User: How can a small helical binder grip a sheet where aromatic and aliphatic side chains lie among acidic ones? It has to cover the greasy patches without leaving charges buried and unpaired. The target is a DUF4268 domain-containing protein from Acinetobacter.

Target sequence: MDMLSQFTQWVNKQSAIAKQQGFMIEINIHESYFTQIFLDNDEFIAEITFWKNYNLFHVEILSTCSEEHLYINSGEYDPNIKFSDFFSDFLERLQLKNEYDFN

Starting binder, 63 residues: MSEEERLKELKKYAKETILSSSLEQYAELFLKKTGGDPSEEALEEFIQDIENIKAKWKKRLNQ

Computed backbone of the complex, before any changes:
Amino acid sequence: MDMLSQFTQWVNKQSAIAKQQGFMIEINIHESYFTQIFLDNDEFIAEITFWKNYNLFHVEILSTCSEEHLYINSGEYDPNIKFSDFFSDFLERLQLKNEYDFN
Amino acid sequence: MSEEERLKELKKYAKETILSSSLEQYAELFLKKTGGDPSEEALEEFIQDIENIKAKWKKRLNQ
Repeated sequence: MDMLSQFTQWVNKQSAIAKQQGFMIEINIHESYFTQIFLDNDEFIAEITFWKNYNLFHVEILSTCSEEHLYINSGEYDPNIKFSDFFSDFLERLQLKNEYDFN
Repeated sequence: MSEEERLKELKKYAKETILSSSLEQYAELFLKKTGGDPSEEALEEFIQDIENIKAKWKKRLNQ
């Protein structure tokens, strides 16, 4: 299973957690190209895009109050790091729990 | 303008801007990986992929 498919599985799992915390979720899957998740609530508009080519990721968080970017990052995903760990800073900035926060 | 309308417009703007930013990063990496001198064939495939992605994305934004 390629990294893009693994990312899509992770996103589906993470979206369920985010919905419980009041986020609106939109997942866009372009088979063979990328998977993207948008997350928004009254405070944040955010996204992760993960590209099949090069395992390129792009993340952004926008504040709805200031209308400015709080976080922007792009690069090549490191497959030796779990998605939950790799994107932990993104999740933390959105005040989202990940699969590791369920004591 | 109401707060609800402001948030709706902000989300639309954000989705459009994010796609543009993501495609720019993708193109920059393509050029880095090919050393800024891709074969004609690689370049044509890349351009076609970009156009296909943009067309599908524009279709979604208009729904």

Expert: The binder lays two helices against that sheet. Every complex discussed here is a computed model, so structures and binding outcomes alike are predictions rather than measurements. Each design is made from and compared with the baseline, the best design so far.

User: What does Y26F/K33D/I53V do to the starting binder?

Expert: It is predicted to diminish binding. Binder Tyr26 originally touches target Trp51 and Leu56 and hydrogen-bonds to Asn53, and phenylalanine lacks its hydroxyl. Aspartate reverses the charge paired with target Glu76, while valine shortens a side chain lying against target Tyr33, Phe34 and Trp51. The variant has no reliable placement, so these are only possible causes.

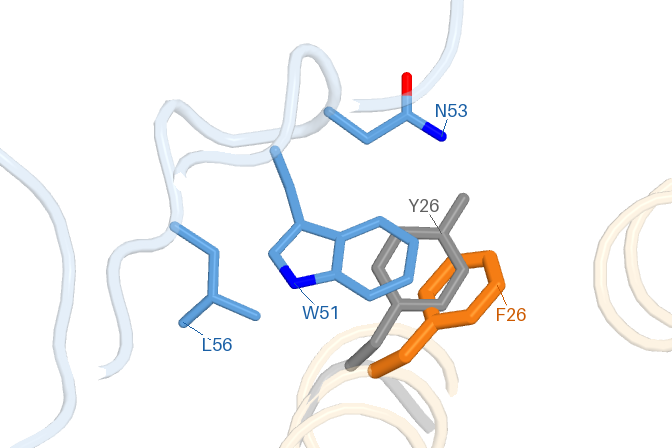
Y26F overlaid on the earlier pose near target Trp51, Asn53 and Leu56, with the old side chain gray, the new one orange and target residues blue. Throughout, dashed lines are the polar contacts of just the one model drawn; the text goes by what most predictions agree on, which may be fewer bonds.

User: What about K15E/K33Y/D49L?

Expert: Predicted binding is weaker. In the baseline, binder Lys15 and Lys33 form salt bridges with target Glu26 and Glu76, and binder Asp49 hydrogen-bonds to target Tyr33. The new contacts are uncertain, but the replacements are poorly suited to those polar pairings.

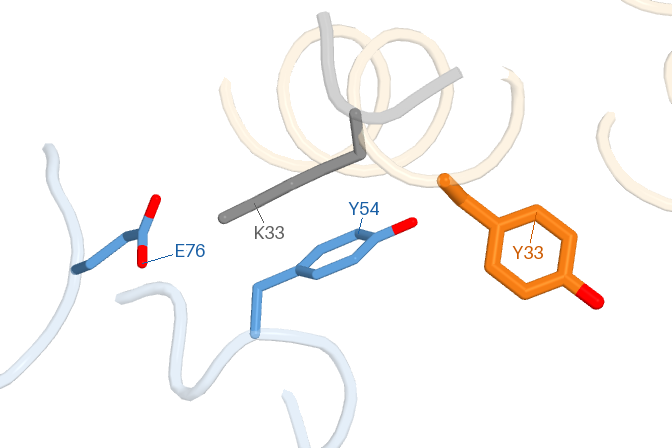
K33Y overlaid on the earlier pose, beside target Tyr54 and Glu76.

User: And K15M/L29I?

Expert: This design comes out behind in the prediction, with its position on the target unresolved. Methionine might still cover target Phe38, but cannot form a salt bridge with Glu26. Isoleucine branches closer to the backbone than binder Leu29 and may fit less well against target Tyr54, Leu56 and Glu76.

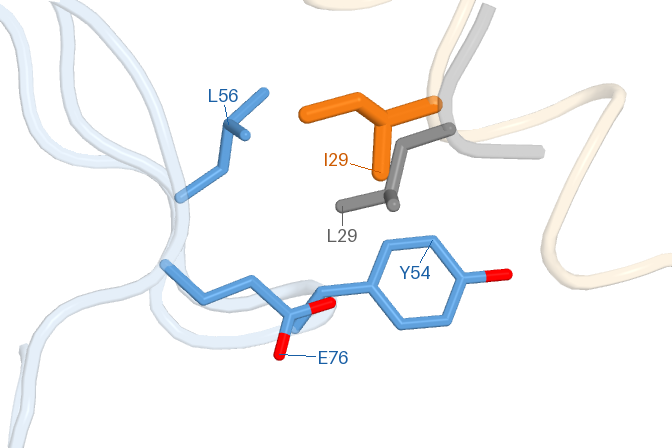
L29I with target Tyr54, Leu56 and Glu76.

User: How does R6K/K11E fare?

Expert: The pair is predicted to be harmful. Early in the first helix, binder Arg6 bonds to the target's Thr64 backbone and pairs with Glu67, while binder Lys11 pairs with target Asp40. No dependable pose emerges, but lysine may miss arginine's hydrogen-bond geometry, and glutamate could repel Asp40.

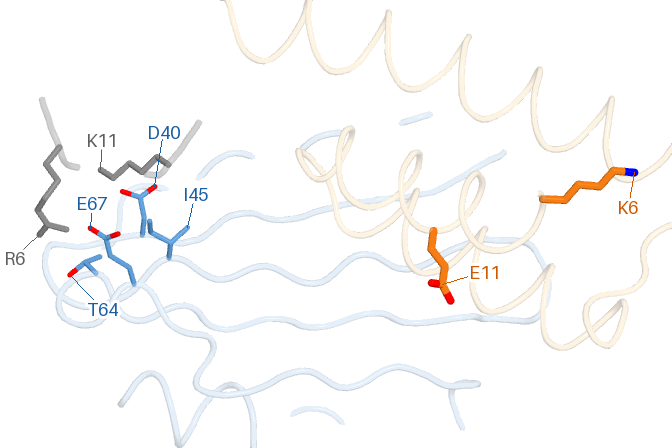
K11E and R6K overlaid on the earlier pose, with target Asp40, Ile45, Thr64 and Glu67.

User: What happens with S22N/Y26R?

Expert: Binding is predicted to weaken. Binder Ser22 starts out hydrogen-bonded to target Trp51 and touching His58, and the ring of binder Tyr26 meets the same tryptophan. Losing that ring may be costly, though the new arrangement is uncertain and neither mutation is isolated.

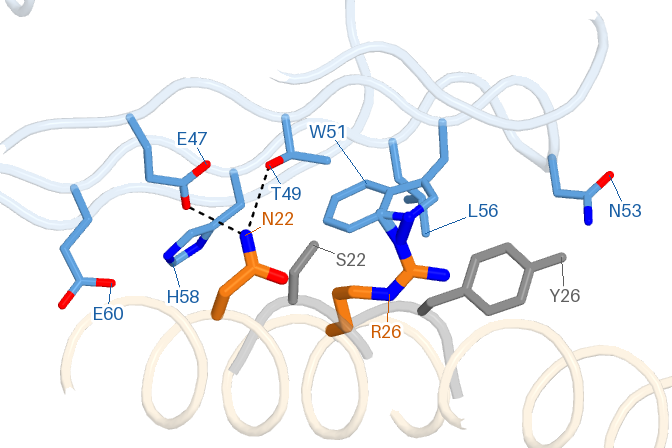
S22N and Y26R near target Trp51, Asn53, Leu56 and His58.

User: And with I18E/L23M?

Expert: These are predicted to diminish binding. Binder Ile18 rests against target Phe38, Glu47 and Glu60, and binder Leu23 against target Trp51. A glutamate among those acids would plausibly be repelled, but the model cannot place the variant well enough to show it.

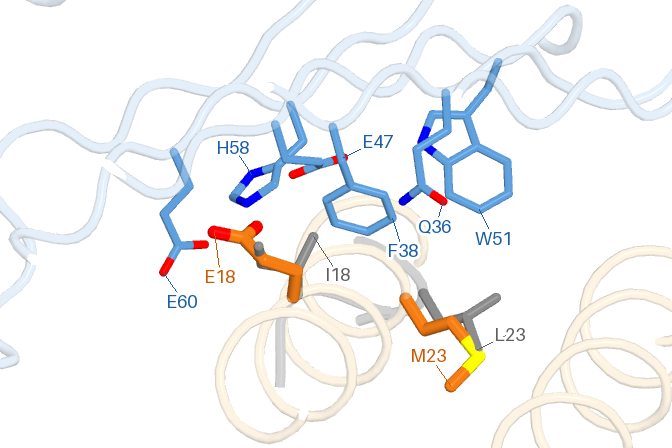
I18E and L23M with target Phe38, Glu47, Trp51 and Glu60.

User: What comes of L10K/K15P/F30M?

Expert: It falls behind in the prediction, without a trustworthy pose. Lysine puts a charge where binder Leu10 nestles among target Ile45, Leu62, Thr64 and Glu67. Proline cannot pair with target Glu26 and may kink the first helix. Binder Phe30 only grazes target Tyr54, so its part is harder to judge.

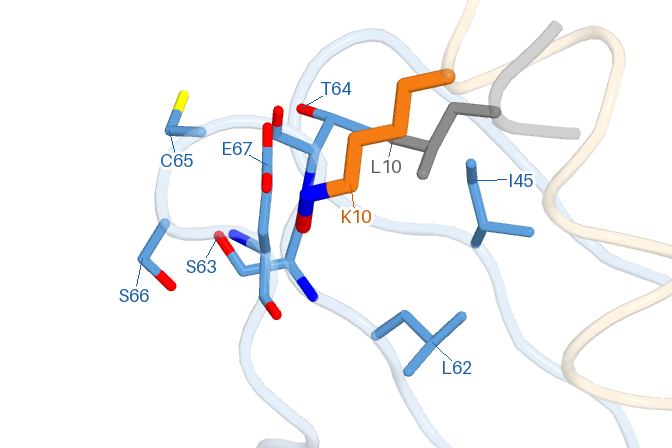
L10K among target Ile45, Leu62, Thr64 and Glu67.

User: How about Y26R/L29F?

Expert: Predicted binding is much weaker. Binder Tyr26 and Leu29 together cover the target patch around Trp51, Tyr54 and Leu56. A flexible charge beside a bulkier ring could spoil that fit, though the resulting contacts are unknown.

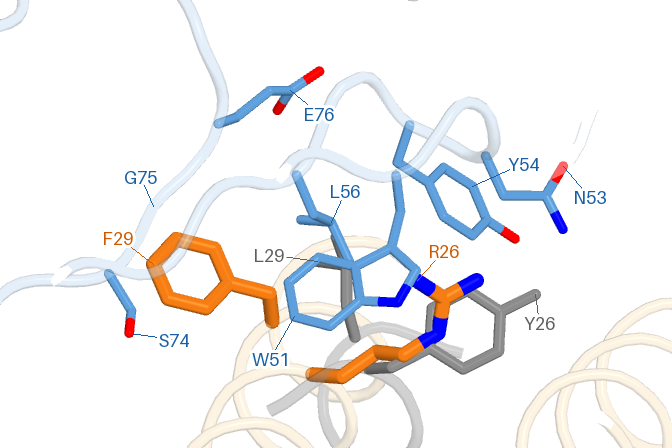
Y26R and L29F near target Trp51, Asn53, Tyr54 and Leu56.

User: What does K11Q/N52D do?

Expert: It is predicted to be harmful. Binder Asn52 only brushes target Tyr33, whereas binder Lys11 touches target Ile45 and pairs with Asp40. Losing the positive charge is the likelier cause, an inference with no reliable pose to support it.

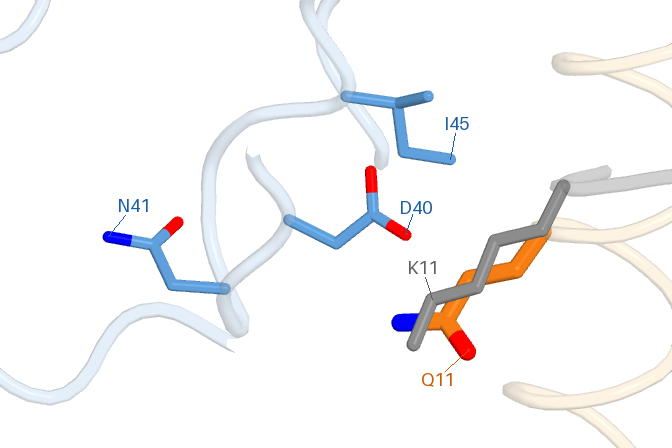
K11Q beside target Asp40, Asn41 and Ile45.

User: And L23W/Y26G?

Expert: The design comes out behind in the prediction. Both original side chains touch target Trp51. Glycine removes the ring and its hydrogen bond to target Asn53, and tends to destabilize helices. The added tryptophan apparently does not compensate, although where it would sit is unclear.

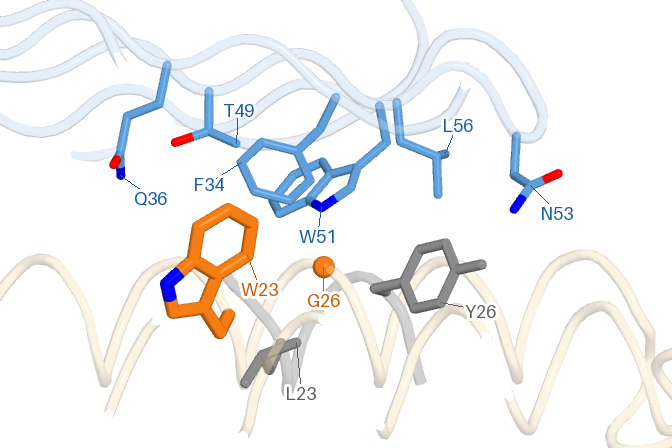
Y26G and L23W with target Phe34, Trp51, Asn53 and Leu56.

User: What about K11Q/Y26E?

Expert: This is predicted to diminish binding sharply. It gives up both the charge facing target Asp40 and the ring against target Trp51 and Leu56. The pose is unresolved, but the smaller setback with K11Q/N52D suggests that glutamate suits binder position 26 poorly.

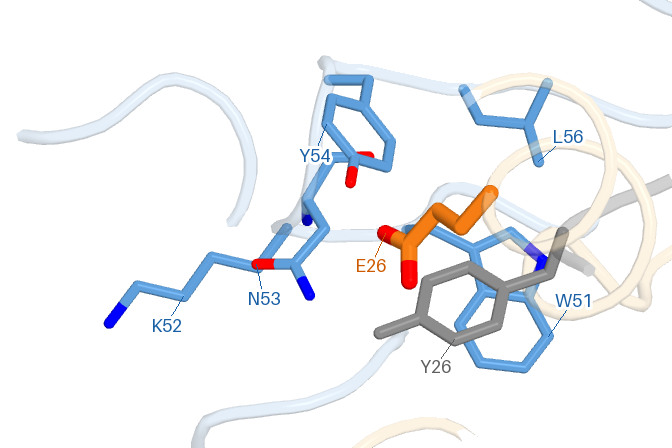
Y26E overlaid on the earlier pose, near target Trp51, Asn53, Tyr54 and Leu56.

User: How does A14F/K33D/K56F fare?

Expert: It is predicted to boost binding and becomes the baseline. Binder Ala14 scarcely reaches target Ile45 and Leu62, while phenylalanine contacts both, along with Phe38, Ala46, Glu47 and Glu60. On the second helix, binder Phe56 keeps the lysine's contact with target His30 and adds Asn28, Ile29 and Phe34.

Binder Asp33 still touches target Tyr54 but loses the Glu76 salt bridge. Nearby, binder Gln25 shifts from target Ser74 to Leu56, and binder Tyr26 and Leu29 lose contact with target Leu56 and Glu76, respectively. The new rings probably outweigh these losses by filling underused space, though neither can be credited alone.

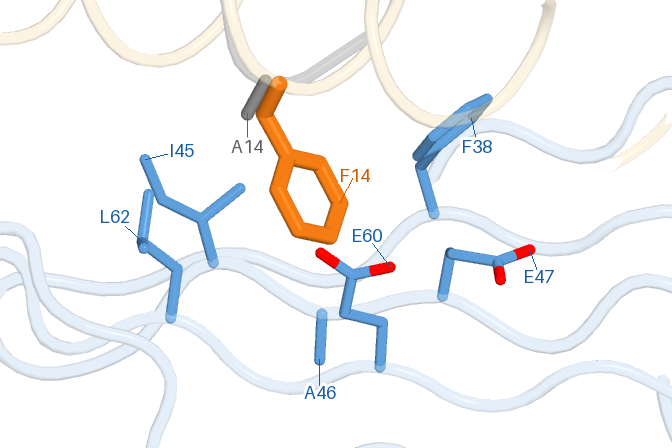
A14F with target Phe38, Ile45, Ala46, Glu47, Glu60 and Leu62.

User: From there, what does D33K/L43I do?

Expert: It is predicted to be harmless but no real gain, so the baseline stays. Binder Lys33 touches target Tyr54 without recovering its salt bridge, and binder position 43 makes no lasting target contact with either side chain. Contacts shuffle around binder Gln25 and Leu29 to little apparent effect.

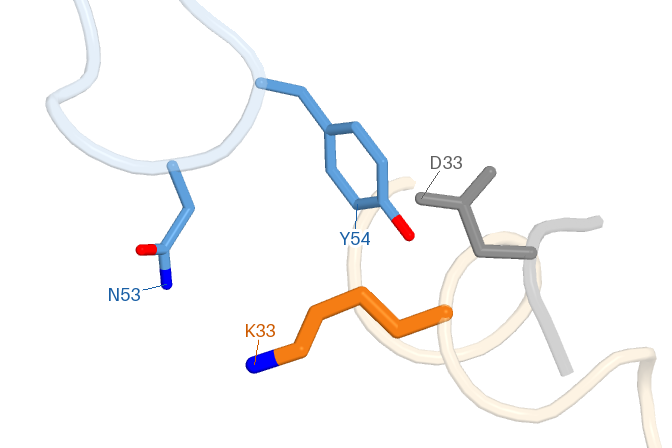
D33K beside target Asn53 and Tyr54.

User: And R6M/K11N/F56L?

Expert: Predicted binding is far weaker, and the placement becomes uncertain. Methionine and asparagine cannot keep the salt bridges to target Glu67 and Asp40. Leucine also offers less surface than binder Phe56 to the target patch around His30 and Phe34. Any of these could contribute.

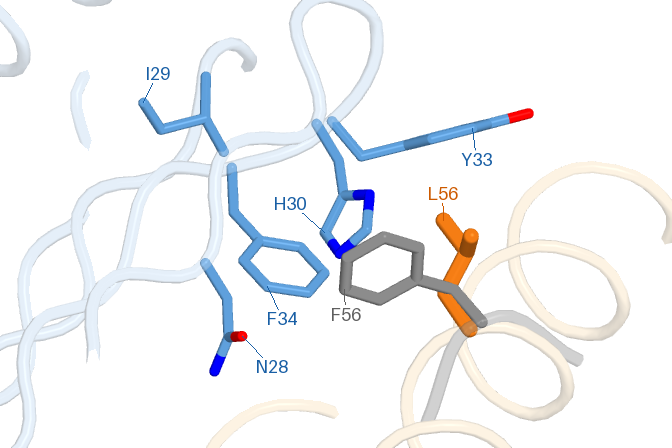
F56L near target Asn28, Ile29, His30 and Phe34.

User: What happens with D33G/N52D/Q63F?

Expert: Predicted binding is essentially unchanged, and the mutations are not kept. In this baseline, binder Asn52 touches and hydrogen-bonds to target Tyr33, and aspartate does the same. Glycine nearly loses contact with target Tyr54, while binder Lys32 gains a salt bridge to target Glu76. Binder position 63, at the chain's end, has no steady target partner either way.

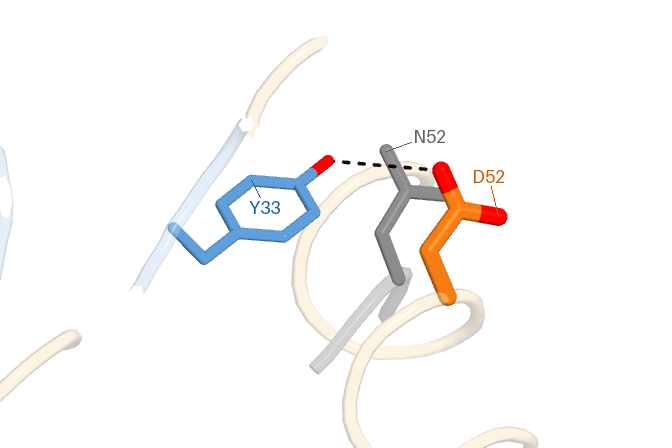
N52D beside target Tyr33.

User: How about S22N/L29M?

Expert: The pair comes out ahead in the prediction and is carried forward. Binder Ser22 merely touches target Trp51 in the baseline, whereas asparagine hydrogen-bonds to it and also reaches Thr49 and His58. Binder Met29 keeps the contacts with target Tyr54 and Leu56 and adds Glu76. Longer reach may help at either position. S22N also appears in the unfavorable S22N/Y26R, which points toward Y26R as the problem there, although the backgrounds differ.

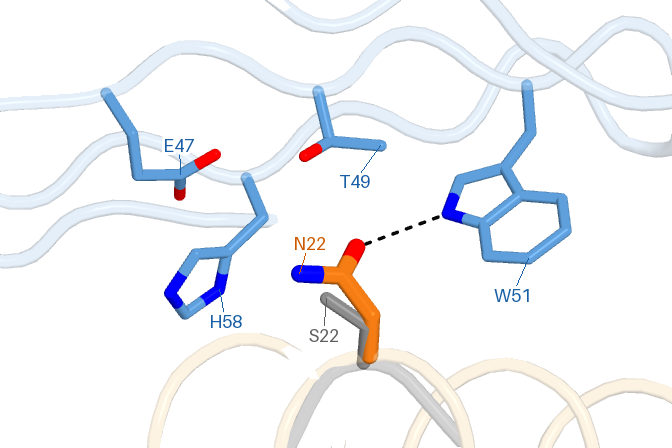
S22N with target Glu47, Thr49, Trp51 and His58.

User: What comes of I18R/N22Y/F56H?

Expert: It is predicted to be very harmful. Binder Arg18 pairs with target Glu60 and hydrogen-bonds to His58, but abandons the isoleucine's contacts with Phe38 and Glu47. Binder Tyr22 touches target Trp51 and Leu56 without the asparagine's hydrogen bond. Binder His56 bonds to target His30 and meets Tyr33 and Phe34, but leaves Asn28 and Ile29.

Elsewhere, binder Asp49 gains a bond to target Asn53, while binder Leu10 and Gln25 lose contacts. The new polar bonds seem not to repay the lost fit.

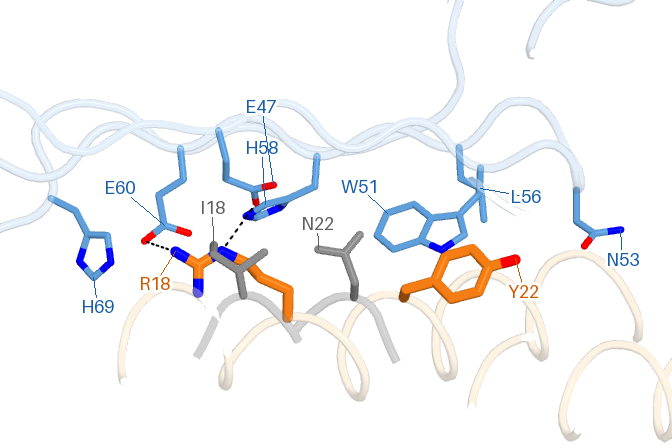
I18R and N22Y near target Glu47, Trp51, Leu56, His58 and Glu60.

User: And I18V/S21R?

Expert: These are predicted to be helpful, and both join the baseline. Binder Val18 preserves the contacts with target Phe38, Glu47 and Glu60. Where binder Ser21 hardly reaches target His58, arginine lies against it and forms a salt bridge with Glu60. Binder Gln25 also trades a hydrogen bond to the target's Phe57 backbone for one to Ser74. Plausibly, position 21 can supply the charge while position 18 stays nonpolar, though the two effects are not separated.

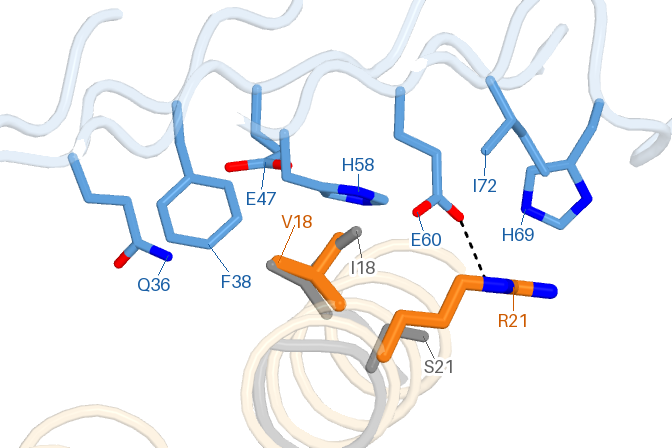
I18V and S21R with target Phe38, Glu47, His58 and Glu60.

User: Which design is best overall?

Expert: The one carrying A14F/I18V/S21R/S22N/L29M/K33D/K56F. Its predicted binding is far stronger than that of the start, and its interface is modelled with confidence.

Final sequence: MSEEERLKELKKYFKETVLSRNLEQYAEMFLKDTGGDPSEEALEEFIQDIENIKAFWKKRLNQ

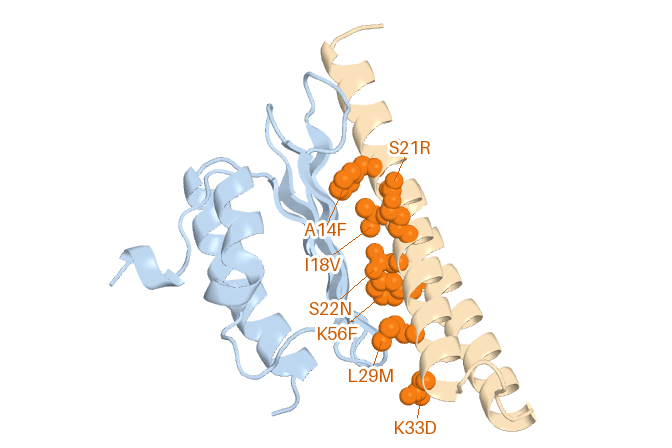
The whole final complex, with the target pale blue, the binder pale orange and side chains that differ from the start as orange spheres.

User: So what does this target want from a binder?

Expert: The predictions favor nonpolar cover over the sheet, with positive charges reaching its acids. Because the mutations come in groups, individual roles remain inferences.

On the binder's first helix, Leu10, an aromatic ring at 14 and a branched aliphatic residue at 18 cover the area around target Phe38, Ile45 and Leu62. Binder Asn22 and Tyr26 combine close fit with hydrogen bonds to target Trp51 and Asn53, and a flexible nonpolar residue at 29 meets target Tyr54 and Leu56. Binder Arg6, Lys11, Lys15 and Arg21 pair with target Glu67, Asp40, Glu26 and Glu60, respectively.

On the second helix, the favored design sets binder Ile53, Phe56 and Trp57 against the ring-rich patch of target His30, Tyr33, Phe34 and Trp51, with polar residues at binder positions 49 and 52 bonding to that tyrosine. Binder positions 33, 43 and 63 appear tolerant.

The predictions argue against replacing binder Tyr26, removing the positive charges at 11 or 15, putting a charge at 10 or 18, or trading close nonpolar contact for extra polar bonds.